Side-chain changes in a minibinder against RimM

The starting design was a helical, 75-residue minibinder set against strands and loops of ribosome maturation factor RimM from Eubacteriales. All structures and binding outcomes here are predictions, with no measurements behind them.

Target sequence: MVEYLTVGKVANTHGVHGELKVIPTTSDISRFDYLKIVWVEKNGKLTEYFVDSVRYHKNFVLIRLHGIDTMDKAAELKNCELKVNRKNARPLDENEFFIADLLECEVYEGDEYLGKITDVLQTGSNDVYVVNGGKYGEILIPALLNVVLKVDIENKRVQVVLPEGLIER

Starting binder: MTEEEKAEKEKRHLNFREFLRRQPELSPEAIERNVRLYEKYKNQPRFLNKMLLILMATVGEERARQVIREALAAQ

The binder's third helix lay along target residues Leu121 to Gly124. Its fourth covered the target's hydrophobic Leu140, Pro142, Pro163 and Leu166, with binder Lys50 forming a salt bridge to target Glu138. Each step was compared with the parent sequence, meaning the best design up to that point.

In silico, the Tyr41Ser variant's affinity fell far below the parent's. Tyr41, in the third helix, had rested against target Leu121 and Leu140, and the variant could not be placed reliably. Serine was probably too small and polar to cover those leucines.

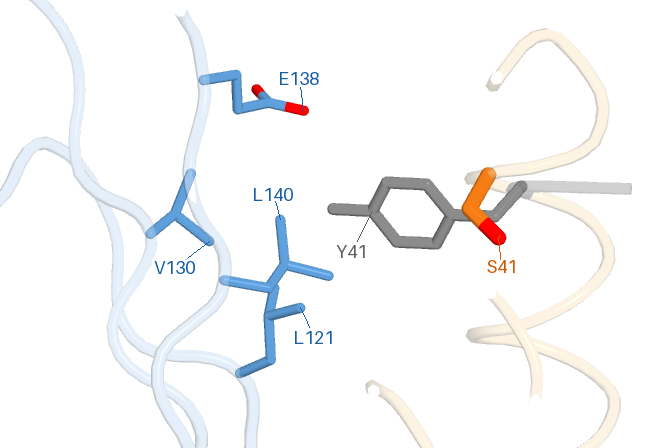
Tyr41Ser overlaid on the earlier pose, with the old side chain gray, the new one orange and target residues, including Leu121 and Leu140, blue. Each close-up shows one of several predicted models, with close polar atoms joined by dashes; the text counts only contacts that most of the models share.

The computed verdict on Glu61Tyr was greatly reduced binding. Glu61, in the fifth helix, had only grazed target Pro163, and no dependable binding mode emerged with tyrosine. So faint a contact does not explain the loss.

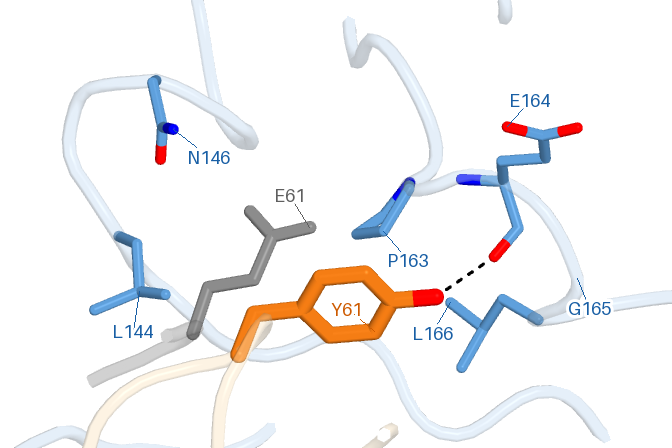
Glu61Tyr near target Leu144, Pro163 and Glu164.

The Arg46Lys/Ile54Leu variant was predicted to bind less avidly than the parent. In a binder loop, Arg46 had hydrogen-bonded to the backbone of target Leu166, whereas lysine merely brushed Tyr136. Leu54, in the fourth helix, kept target Leu140 and added Val128, but binder Thr58 lost its backbone hydrogen bond to Ser125. The lost bonds may have outweighed the added packing, though neither mutation was tested alone.

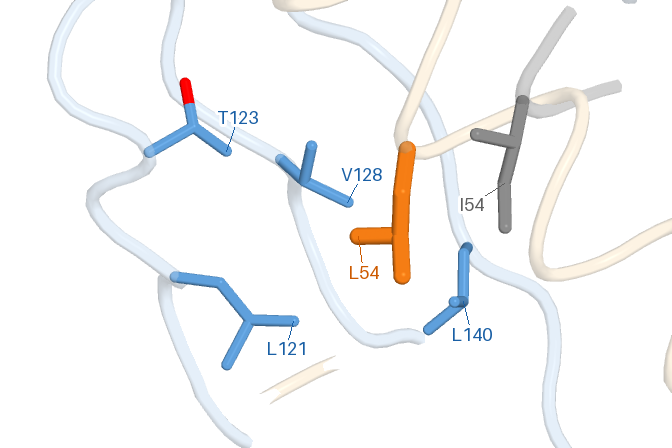
Ile54Leu among target Leu121, Val128 and Leu140.

Modelled engagement of the target by the Glu61Met variant waned sharply. Glutamate's light touch on target Pro163 again gave way to an uncertain placement. Both replacements removed a negative charge, which may have mattered, but the contacts did not show how.

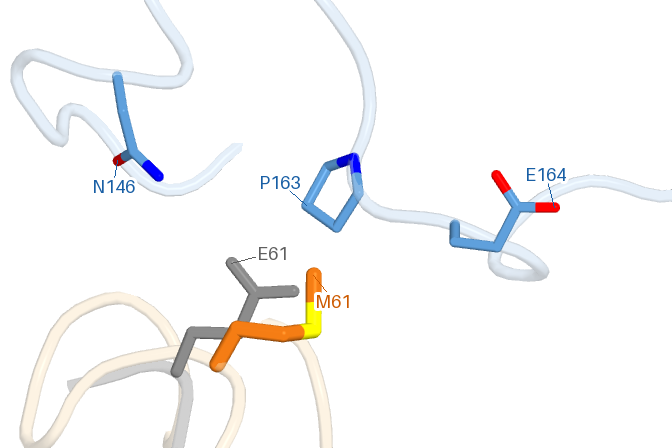
Glu61Met overlaid on the earlier pose, near target Asn146, Pro163 and Glu164.

After Met56Glu, the expected affinity was much lower. Met56 had reached from the fourth helix to target Pro142 and Pro163, and the variant found no convincing pose. Burying a carboxylate against two nonpolar rings was probably costly.

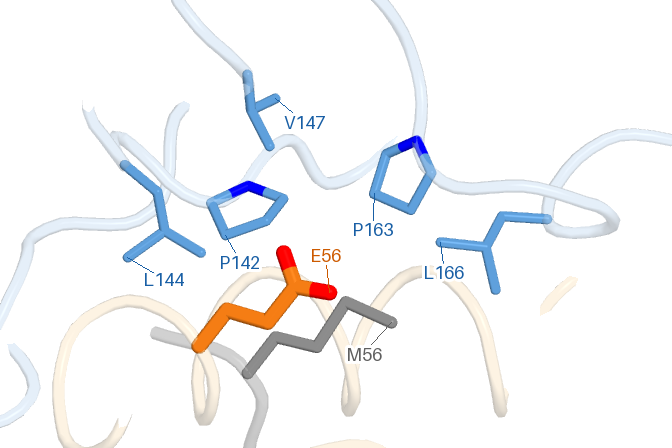
Met56Glu overlaid on the earlier pose, beside target Pro142 and Pro163.

When Leu53Gly was introduced, predicted binding improved greatly. Leu53, in the fourth helix, had pressed against target Leu140, Pro142 and Leu166, which glycine hardly reached. Its neighbours made new contacts, however: binder Asn49 with target Leu166, Lys50 with Glu138, and Leu52 with Gly165, although Thr58 lost its bond to target Ser125. Leucine may have propped the helix away from the surface despite its suitable chemistry. This variant became the parent sequence.

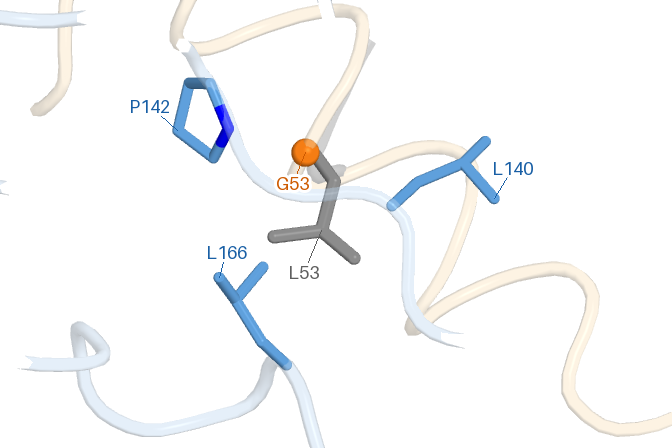
Leu53Gly with the old binder overlaid on the new pose, facing target Leu140, Pro142 and Leu166.

In silico, the Leu37Phe variant's affinity was on par with the new parent's. The ring extended this third-helix contact from target Leu121 to Gln122 and Thr123, and binder Arg33 traded packing against Gln122 for a hydrogen bond to its backbone. The broader contact brought no clear benefit, and the mutation was not kept at this step.

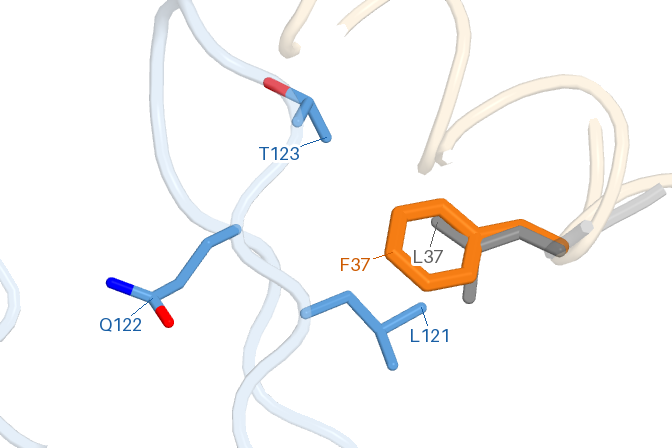
Leu37Phe beside target Leu121, Gln122 and Thr123.

The computed verdict on Thr58Ile was improved binding. Threonine, in the fourth helix, had only skimmed target Thr123 and Ser125, while isoleucine settled against Thr123. Binder Leu26 gained contact with target Gly124, Asn34 packed against Thr123, and Arg33 bonded to the Gln122 backbone, though Tyr41 lost its packing with Leu121. A larger nonpolar side chain plausibly fitted this target loop better. Ile58 was carried forward with Gly53.

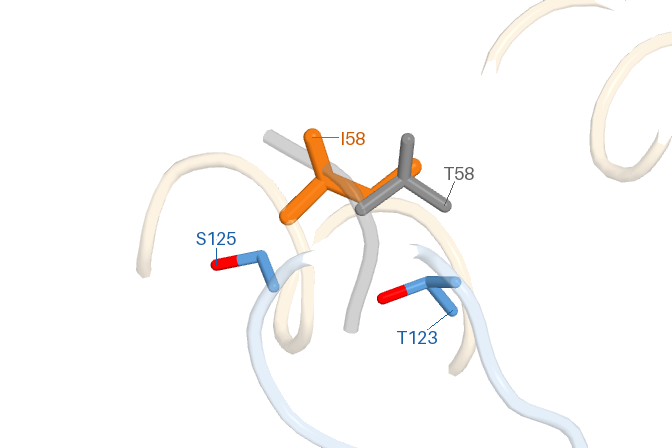
Thr58Ile beside target Thr123 and Ser125.

The Glu25Gln variant was expected to bind about as well as the parent. Either side chain in this binder loop made only glancing contact with target Gly124 and Ser125, so its charge seemed to matter little. The parent stayed as it was.

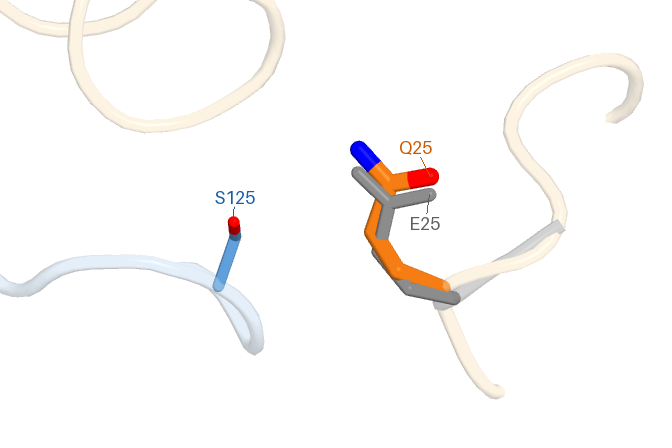
Glu25Gln with the old binder overlaid on the new pose, near target Ser125.

Predicted engagement by the Arg33Thr variant waned. From the third helix, arginine had hydrogen-bonded to the backbone of target Gln122, a residue that threonine scarcely touched. The shorter side chain presumably lacked the reach to replace that bond.

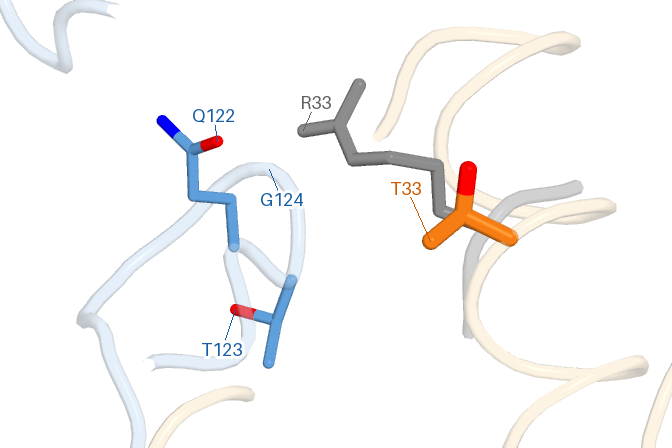
Arg33Thr facing target Gln122, Thr123 and Gly124.

After Glu29Asp/Ile54Tyr, the computed affinity was lower. Shortening binder Glu29, in the third helix, preserved contact with target Lys58 but lost Asn59. Tyr54 lay against target Thr123 and Val128 instead of Leu140. Leaving that leucine may have hurt, but the two effects could not be separated.

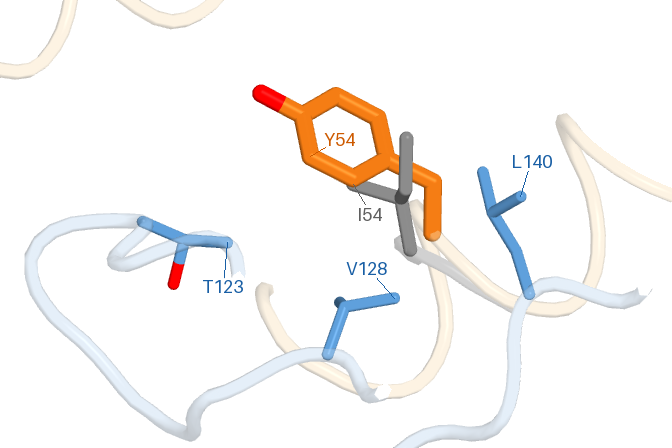
Ile54Tyr among target Thr123, Val128 and Leu140.

With Ala30Ser/Gly53His introduced, modelled binding weakened severely. Ser30, in the third helix, stayed as marginal to target Thr123 and Gly124 as alanine had been. His53 restored the packing against target Leu140, Pro142 and Leu166 once made by leucine, while binder Asn49 and Lys50 lost theirs against Leu166 and Glu138. That reversal suggested bulk at position 53 as the cause, without clearing the serine.

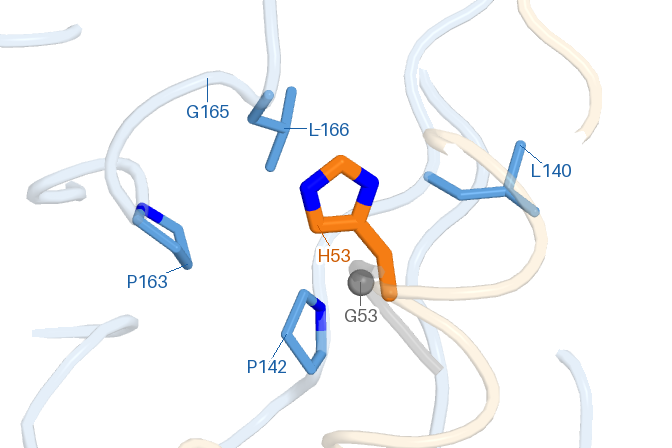
Gly53His facing target Leu140, Pro142 and Leu166.

In silico, the Arg46Gly/Gly53Ala variant's affinity roughly matched the parent's. Arg46 by now only brushed the target around Glu138 and Glu168, so little was apparently lost when glycine made no lasting contact. Ala53 met target Leu140, while binder Ala57 lost contact with Pro142. A methyl group seemed tolerable at 53, but neither mutation was kept.

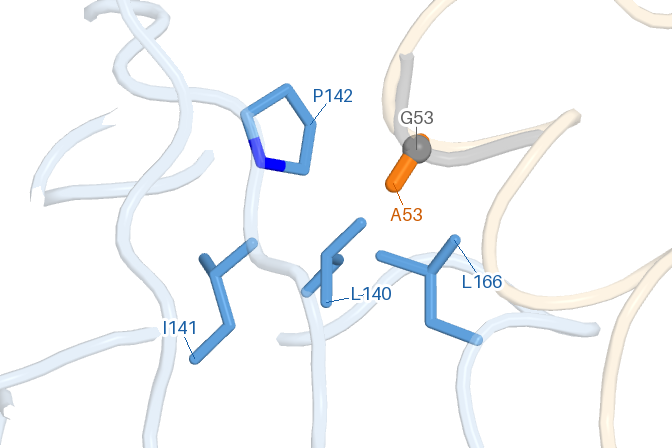
Gly53Ala with the old binder overlaid on the new pose, near target Leu140, Pro142 and Leu166.

Computed engagement by the Glu10Phe/Leu37Phe variant intensified. Phe37 added target Gln122 to the existing Leu121 contact, and binder Ile54 also reached Leu121. Position 10, in the first helix, had no stable target contact before or after, and binder Glu3 came near the like-charged target Glu168. Leu37Phe alone had been neutral before Ile58 was present, so the gain could reflect Phe10, the changed background or the combination. Both mutations entered the parent sequence.

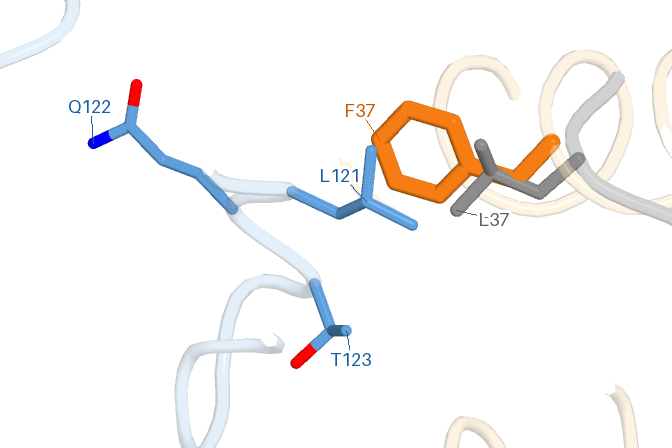
Leu37Phe with the old binder overlaid on the new pose, beside target Leu121, Gln122 and Thr123.

The Ala57Gln variant was predicted to bind less avidly than this parent. Alanine, in the fourth helix, had nestled against target Asn126 and Pro142, its backbone bonding to Ser125 and Asn126. Glutamine added a hydrogen bond to target Thr123 and contact with Val128 but left Pro142, while binder Ile54 and Ile58 lost their packing against Leu121 and Thr123. The longer side chain probably made room for itself at its neighbours' expense.

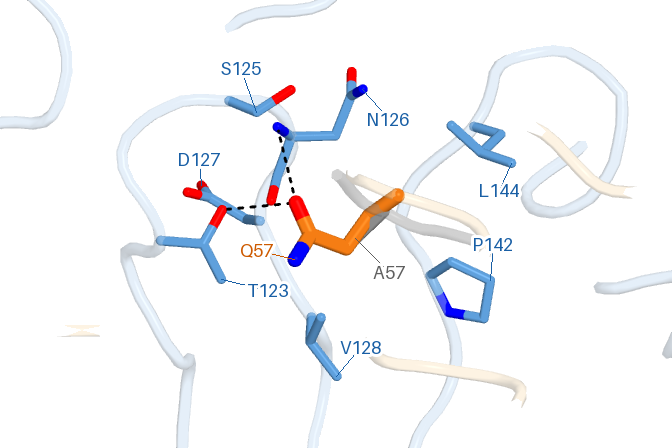
Ala57Gln among target Thr123, Asn126, Val128 and Pro142.

After Phe37Asp/Gly53Ala, the expected affinity was about the same. Asp37 kept target Leu121 but lost Gln122, Ala53 again met Leu140, and binder Arg46 gained contact with target Glu168. Either the changes offset each other or the ring at 37 contributed little. The parent was retained.

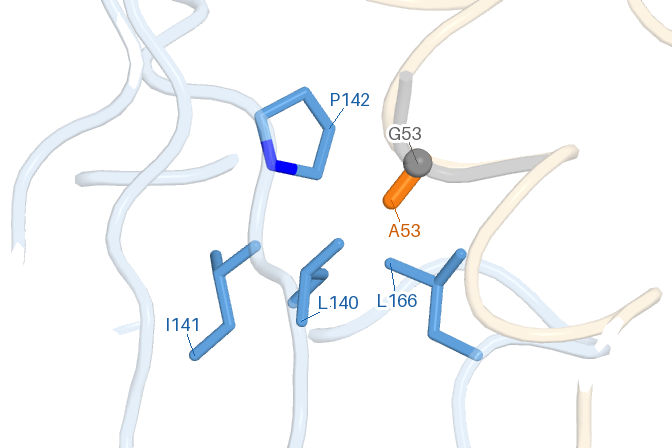
Gly53Ala near target Leu140, Pro142 and Leu166.

The best design overall was Glu10Phe/Leu37Phe/Leu53Gly/Thr58Ile, with a confidently modelled interface and far better predicted binding than the start.

Its sequence: MTEEEKAEKFKRHLNFREFLRRQPELSPEAIERNVRFYEKYKNQPRFLNKMLGILMAIVGEERARQVIREALAAQ

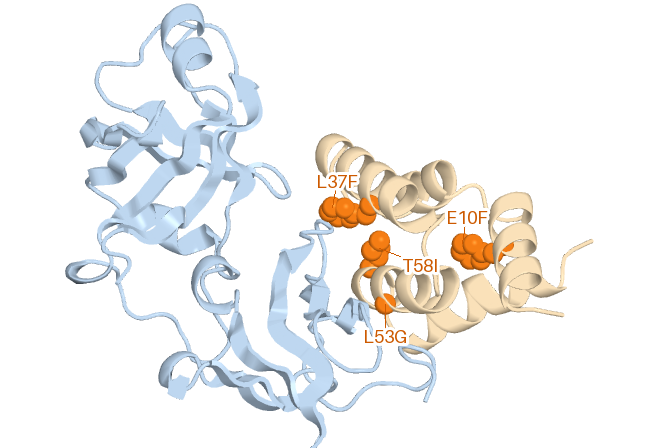
The whole final complex, with the target pale blue, the binder pale orange and side chains that differ from the start as orange spheres.

Against this target, the predictions favored hydrophobic cover for Leu121, Leu140, Pro142 and Pro163, supplied by binder Tyr41, Ile54 and Met56, along with a nonpolar Ile58 against target Thr123. They also favored small residues where the fourth helix came closest: glycine, or perhaps alanine, at 53 and alanine at 57. Around that core, binder Arg33 offered a long hydrogen-bond donor to the target backbone. The Lys50 salt bridge and the bonds from binder Asn34, Asn49 and Arg65 to the target backbone were present too, but those residues were never varied. Binder positions 25 and 37 appeared more forgiving.

The predictions argued against bulk at binder positions 53 and 57, a small polar residue at 33 or 41, a negative charge at 56, and swapping Glu61 for a large uncharged residue. They tended to favor side chains that let their neighbours pack, even over ones that made more contacts of their own.